# Shaping a minibinder against a bleomycin resistance protein

The target is a bleomycin resistance protein from Bacteroidota, or possibly one domain of it. The site of interest spans several strands, their neighbouring loops and a short stretch of helix.

Target sequence: MLTAVNPKLPMRKAAITKRYYIEQLGFSLLSDYGKYLIFGKDEVEIHFFEFKDLDPHENYGQVYLRTDDIDGLYQSFLSSGVAIHPSAPLQTKPWGQREFSLLDPDYNLLTFGQAVV

Starting minibinder, 66 residues: QSLLDEFRKLLKEYFNNGSFTFEQFEKDFEKLVKAYPEEAAEAGPYLYSEFTFIMRKAFIKEYENQ

Computed backbone of the complex, before any changes:
Amino acid sequence: MLTAVNPKLPMRKAAITKRYYIEQLGFSLLSDYGKYLIFGKDEVEIHFFEFKDLDPHENYGQVYLRTDDIDGLYQSFLSSGVAIHPSAPLQTKPWGQREFSLLDPDYNLLTFGQAVV
Amino acid sequence: QSLLDEFRKLLKEYFNNGSFTFEQFEKDFEKLVKAYPEEAAEAGPYLYSEFTFIMRKAFIKEYENQ
Repeated sequence: MLTAVNPKLPMRKAAITKRYYIEQLGFSLLSDYGKYLIFGKDEVEIHFFEFKDLDPHENYGQVYLRTDDIDGLYQSFLSSGVAIHPSAPLQTKPWGQREFSLLDPDYNLLTFGQAVV
Repeated sequence: QSLLDEFRKLLKEYFNNGSFTFEQFEKDFEKLVKAYPEEAAEAGPYLYSEFTFIMRKAFIKEYENQ
């Protein structure tokens, strides 16, 4: 029985990642090992490893985050000044998913989704 | 002939052309959803992930130009 999976994403500078995820996305810093960070928000956990020489334009790191209140989450992010990807605003897709996306400071792609019932 | 096969052909076309607009993607994808409605309901999140992965550089370029 598997019990969890946690993404591991690259970051160039831990201080920048901490500021973005805590202050803009509302994550809590669970552990700080310097070159490795663990963030939590609600029931999800995301890990970061240091990659100083990362080229953000070649970063294919991404996660799909499911939520039970995507409209509330979207408004909360807007209220905090989070930049949403202009080509991925909150929208209900033809296949029954309501989604939006953003890029973090290292161009990791976060997509948030909720099934429309 | 399947939704995933047709979707992969569509992504390859966009990748080879080096062009991308959400309007054109939505039009083409709606055609696929109409042709394969049950598969689209099941595979939706996967299809979006494949789109953003393959078209990643174009997606970043749009972000920077806004």

Every structure and binding change here is computed, and none is measured at the bench. Each mutant is made from, and compared with, the current lead, which at first is the starting design.

## The end of binder helix 3

Problem: Is I60H/E62L deleterious to binding?

Solution: Yes, it is predicted to be deleterious. The mutant trades a branched hydrocarbon for a polar ring and an acid for leucine. Neither it nor the starting design can be placed reliably on the target, so contacts cannot explain the decline.

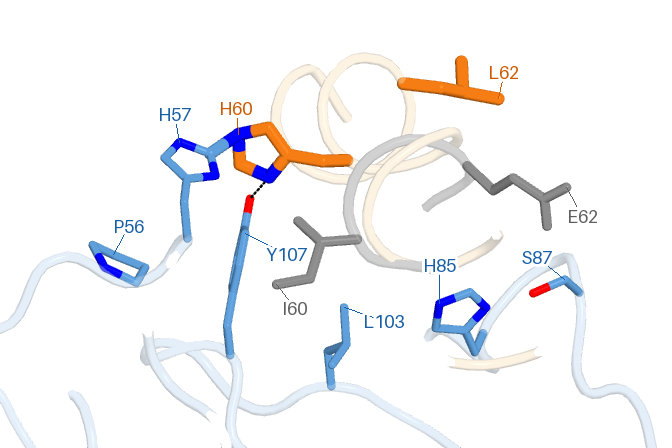
I60H/E62L with target P56, H57, H85, S87, L103 and Y107; close-ups show old side chains in gray, new ones in orange and target residues in blue. Here and below, any dashes link polar atoms that lie close in one sampled model; the text counts only contacts that most of the models share.

Problem: How would you characterise the effect of I60F/Y63K?

Solution: Unfavourable: predicted binding suffers. Binder position 60 gains an aromatic ring while 63 exchanges one for a positive charge. Again there is no trustworthy complex to interpret, and the starting design remains the current lead.

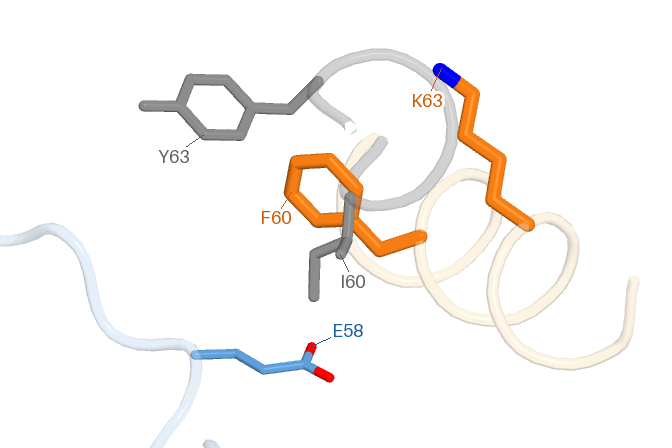
I60F/Y63K with target E58, the old binder laid onto the new pose.

## The earlier turns of binder helix 3

Problem: Would dropping G44M from the panel mean missing a better binder?

Solution: Yes, keep it; it is predicted to bind better. The binder now takes a defined position, with M44 against target loop residue W95. Methionine plausibly gives the tryptophan ring a nonpolar partner that glycine cannot, and may also steady the helix. This mutant becomes the current lead.

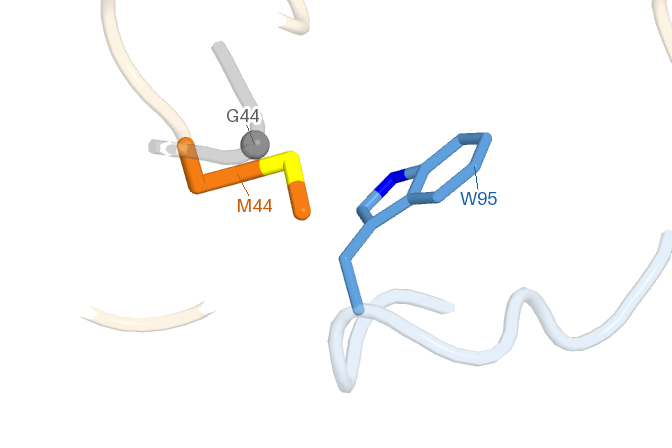
G44M with target W95, the old binder laid onto the new pose.

## Around target H85 and S87

Problem: What is the predicted binding consequence of E62D?

Solution: None. On helix 3, binder E62 hydrogen-bonds to target H85 and S87 and rests against H85. The shorter aspartate retains only the H85 contacts, suggesting that the bond to S87 is dispensable here. The current lead keeps E62.

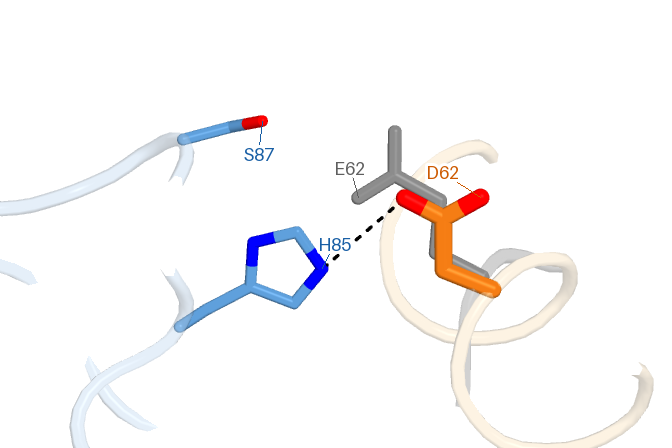
E62D with target H85 and S87.

Problem: Is E23Q affinity-enhancing, affinity-reducing or affinity-neutral?

Solution: Affinity-neutral, as modelled. Both the acid and the amide at this helix 2 position hydrogen-bond to target S87, so the charge seems unnecessary. The substitution is not carried forward.

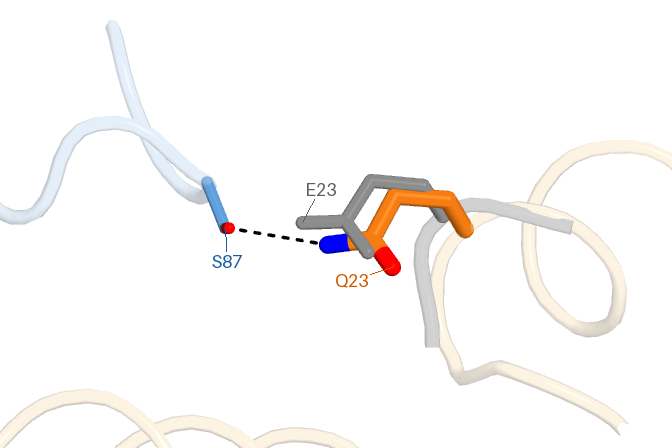
E23Q with target S87.

## Binder helices 2 and 3 across the site

Problem: Does F29K harm binding to the target?

Solution: Yes, predicted binding falls sharply. Binder F29, on helix 2, lies against target W95, and with lysine there the binder has no dependable placement. A flexible, charged chain is probably a poor replacement for the fit of a phenyl ring against tryptophan.

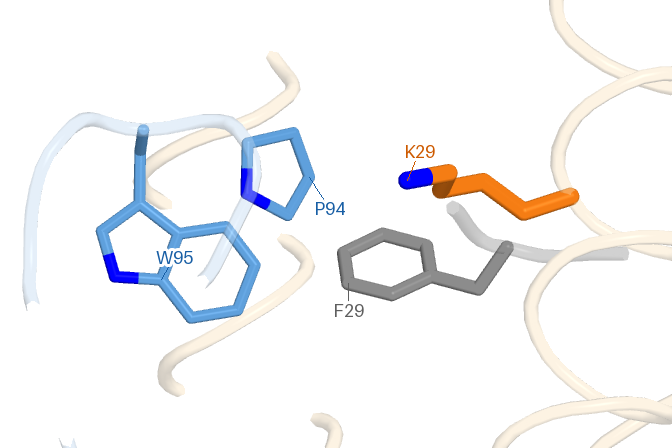
F29K with target P94 and W95.

Problem: What effect does F53K/F59K have on binding?

Solution: Neutral: computed binding is about the same, and the current lead stands. On helix 3, binder F53 touches target Y60, whereas K53 finds no lasting partner. Binder K59 preserves the contacts of F59 with target H85, A88 and L103, gives up S87, adds S101 and L102, and hydrogen-bonds to the S101 backbone. Binder M55 also gains target A88, and binder Y63 moves from target L103 to Y107. Lysine's hydrocarbon stem may stand in for the ring at 59, though gains and losses could simply cancel.

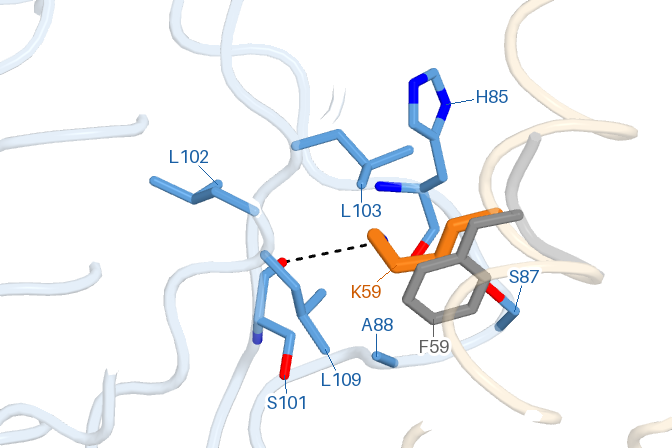
F59K with target H85, S87, A88, S101, L102, L103 and L109.

Problem: If we set F51V/E64K aside, do we miss a better binder?

Solution: No; predicted binding declines steeply. In the current lead, helix 3 brings F51 against target W95, while E64 leans on target H57 and hydrogen-bonds to H57 and Y107. The mutant has no clear docking position. Valine offers less surface and lysine cannot accept hydrogen bonds as glutamate does, so either could be responsible.

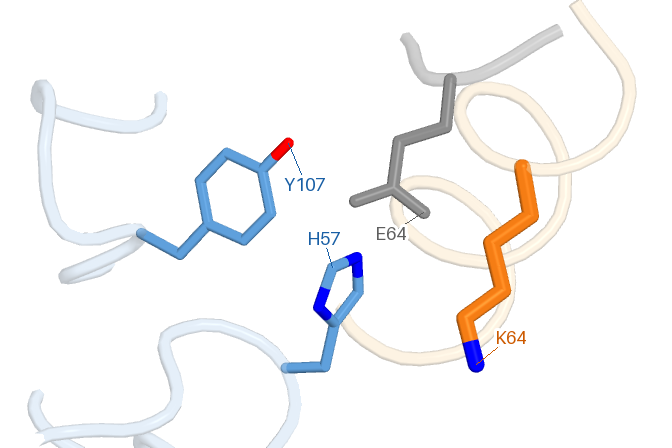
E64K with target H57 and Y107.

Problem: Which word describes the binding consequence of F29W/Y48L/Y63F?

Solution: Decline, predicted to be large, with the binder's placement now uncertain. Beforehand, binder F29 meets target W95, and binder Y63 meets H85 and L103. Binder Y48, on helix 3, lies against target Y64, W95 and E99 and hydrogen-bonds to E99. Leucine cannot make that bond, and tryptophan may crowd position 29, but the effects cannot be separated.

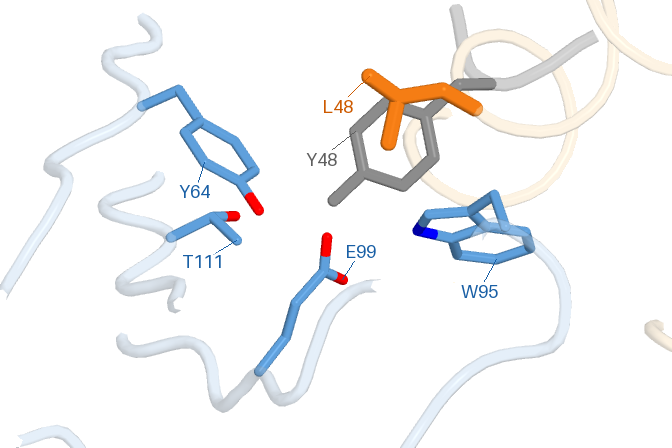
Y48L with target Y64, W95, E99 and T111.

Problem: How would you categorise the effect of F29H/E30D on affinity?

Solution: Strongly affinity-reducing, by prediction. Next to the F29 contact with target W95, binder E30 forms a salt bridge with target K93 and touches P94. The mutant yields no reliable complex. A more polar ring and a shorter acid may together loosen the hold of helix 2 on this region.

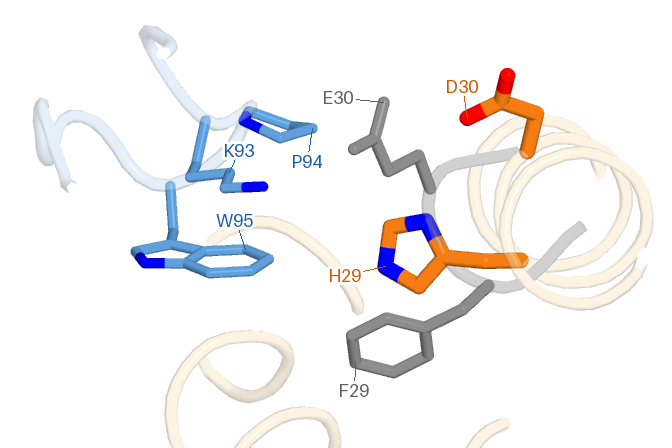
F29H/E30D with target K93, P94 and W95.

Problem: Is E30D/T52I/E64H deleterious?

Solution: Yes, severely so in the prediction, which no longer settles on a binding arrangement. The substitutions alter polar links across the site: binder E30 to target K93, binder T52 on helix 3 to target Q62, and binder E64 to target H57 and Y107. Isoleucine lacks threonine's hydrogen-bonding hydroxyl, but no single substitution can be blamed.

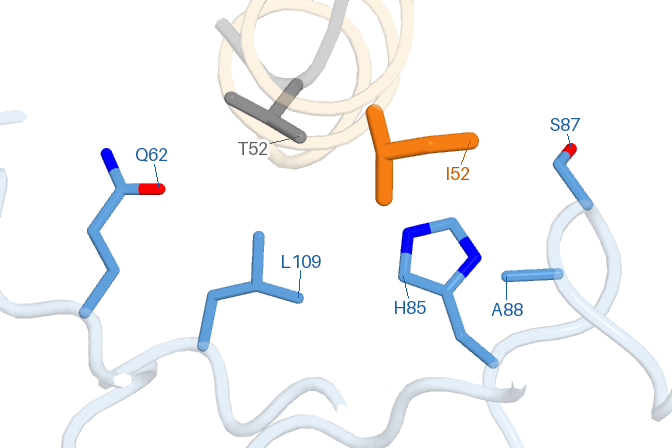
T52I with target Q62, H85, S87, A88 and L109.

Problem: How does E30D/F53H affect binding?

Solution: Unfavourably: modelled binding weakens. Binder D30 loses the salt bridge to target K93 and only grazes P94, while binder H53 still meets Y60 as phenylalanine does. Target P94 gains binder F29 and M44 but loses K34, and binder Y48 loses its contact with target Y64 and its hydrogen bond to E99. Aspartate's short reach may contribute, although this pair does not isolate it.

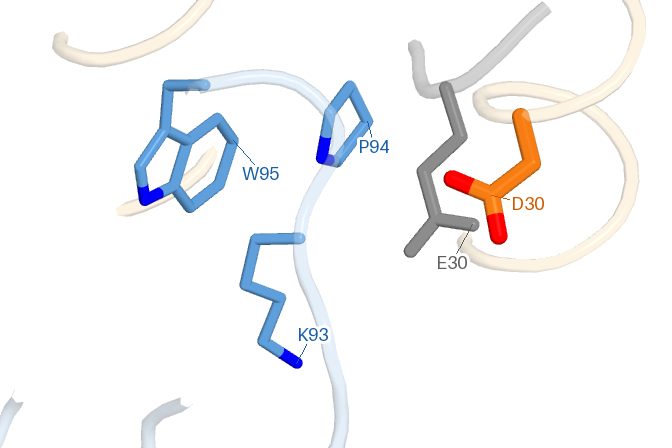
E30D with target K93, P94 and W95.

## The edge at target H57 and Y107

Problem: Would leaving I60F out of the panel cost us a better binder?

Solution: No, drop it; it is expected to bind far more weakly. Binder I60 sits against target Y107, and phenylalanine alone is enough to leave the docking unresolved. The position may lack room for a ring, which also fits the earlier mutants carrying histidine or phenylalanine here.

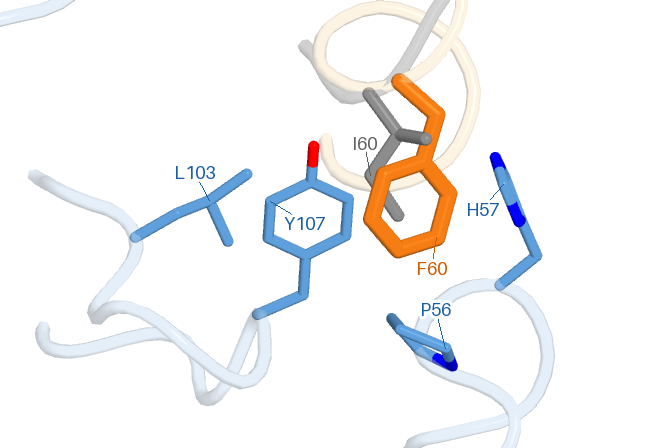
I60F with target P56, H57, L103 and Y107.

Problem: What is the predicted consequence of F53L/E64Q?

Solution: Decline. Binder L53 leaves target Y60 and merely brushes Q62. Binder Q64 still touches and hydrogen-bonds to target H57 but loses the bond to Y107. Either loss could matter, though the earlier tolerance of F53K/F59K points tentatively to position 64.

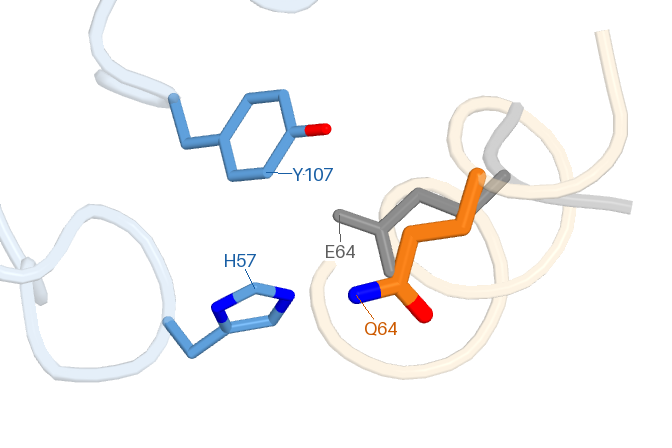
E64Q with target H57 and Y107.

## The faces around target W95 and L103

Problem: Does F51Y/Y63A enhance affinity, reduce it or leave it unchanged?

Solution: It enhances predicted affinity, and both substitutions enter the current lead. Binder Y51 keeps a ring against target W95. Binder A63 gives up tyrosine's contacts with target H85 and L103 and only just reaches Y107. Nearby, binder F59 exchanges target S87 for S101, and binder E62 gains P86 while losing its hydrogen bond to S87. Removing bulk may let the helix end settle differently, but the new hydroxyl at 51 could also contribute.

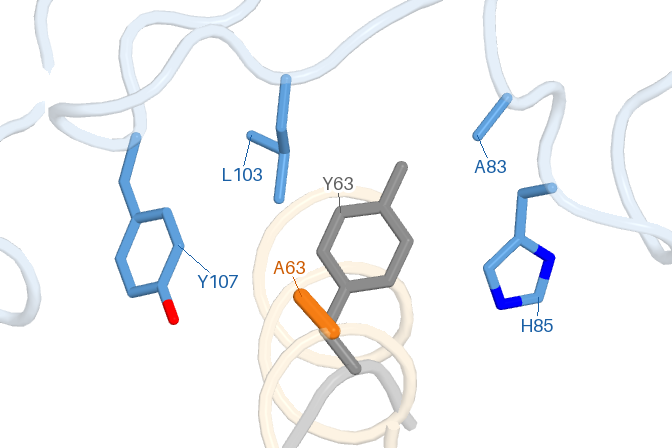
Y63A with target A83, H85, L103 and Y107.

Problem: Is E30L/Y48R/F59I deleterious to binding?

Solution: No; it is predicted to be highly advantageous, and it becomes the current lead. Binder R48 stays against target W95, leaves Y64, and replaces tyrosine's hydrogen bond to E99 with a salt bridge. Arginine suits such a spot, since it can lie along a ring while pairing with an acid. Binder L30 keeps target P94 without the K93 salt bridge. Binder I59 retains target H85, A88 and L103, adds S87, and releases S101 and L109.

Elsewhere, target P94 exchanges binder V33 and K34 for F29 and M44, while target K93 loses its salt bridge to binder E26 and meets Y51. Charge pairing with K93 thus looks dispensable in this setting, though the credit belongs to the substitutions as a group.

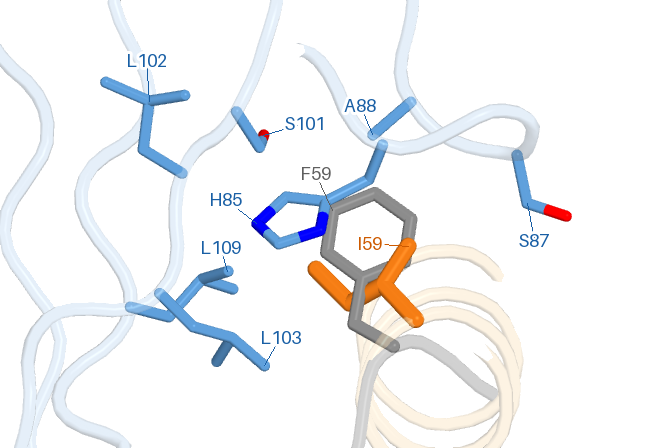
F59I with target H85, S87, A88, S101, L102, L103 and L109.

Problem: How would you characterise the effect of R48F/Y51F?

Solution: Unfavourable: computed binding suffers. Binder F48 still rests on target W95 but cannot pair with E99, while binder F51 keeps tyrosine's contacts with K93 and W95. The lost salt bridge is the likelier cause, although the hydroxyl at 51 disappears too.

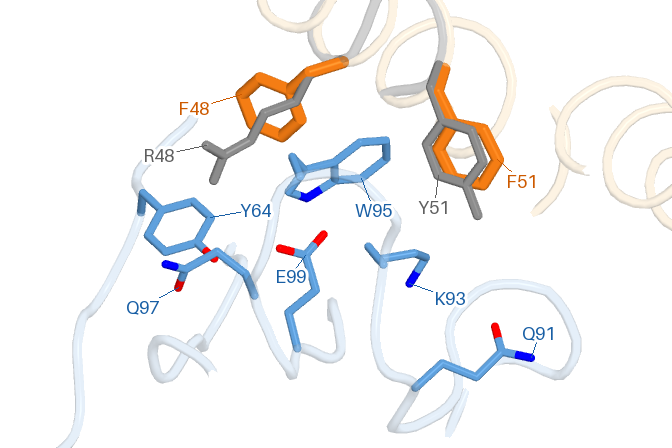
R48F/Y51F with target Y64, Q91, K93, W95, Q97 and E99.

## The whole interface

The best design overall carries E30L/G44M/Y48R/F51Y/F59I/Y63A. It is predicted to bind far better than the start, with a confidently modelled interface.

Final sequence: QSLLDEFRKLLKEYFNNGSFTFEQFEKDFLKLVKAYPEEAAEAMPYLRSEYTFIMRKAIIKEAENQ

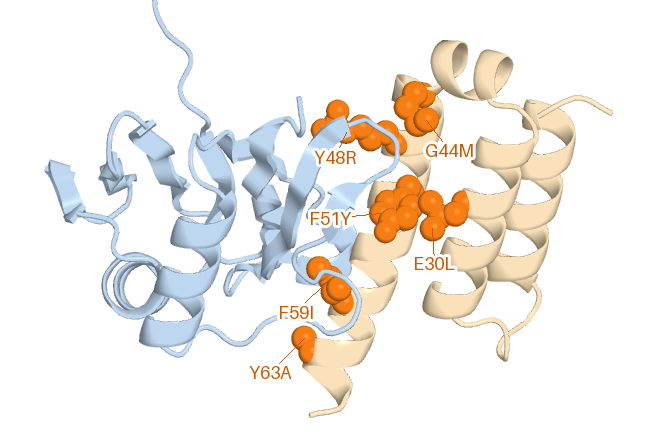
The final complex, with the target in pale blue, the binder in pale orange and side chains that differ from the start as orange spheres.

What, then, does this target want? The predictions favour nonpolar and aromatic surfaces around target P94 and W95, supplied by binder F29, L30, M44 and Y51. Of the retained substitutions, only G44M shows its benefit alone. At binder position 48 they favour a long side chain that touches target W95 and offers E99 a polar partner, as arginine does.

Further along helix 3, the favoured design sets M55 against target A88, S101 and L109, I59 against the H85 loop and L103, and I60 against L103 and Y107, with a small residue at 63. Binder R56 hydrogen-bonds to the backbone of target P56 and N59, and binder E64 hydrogen-bonds to H57 and Y107. Binder positions 23 and 62 appear to tolerate conservative substitutions.

The predictions argue most directly against lysine at binder position 29 and phenylalanine at 60. With less certainty, because the substitutions come in groups, they also disfavour other rings at 29, aspartate at 30, a purely nonpolar residue at 48, and the loss of the ring at 51, the hydroxyl at 52 or the glutamate at 64.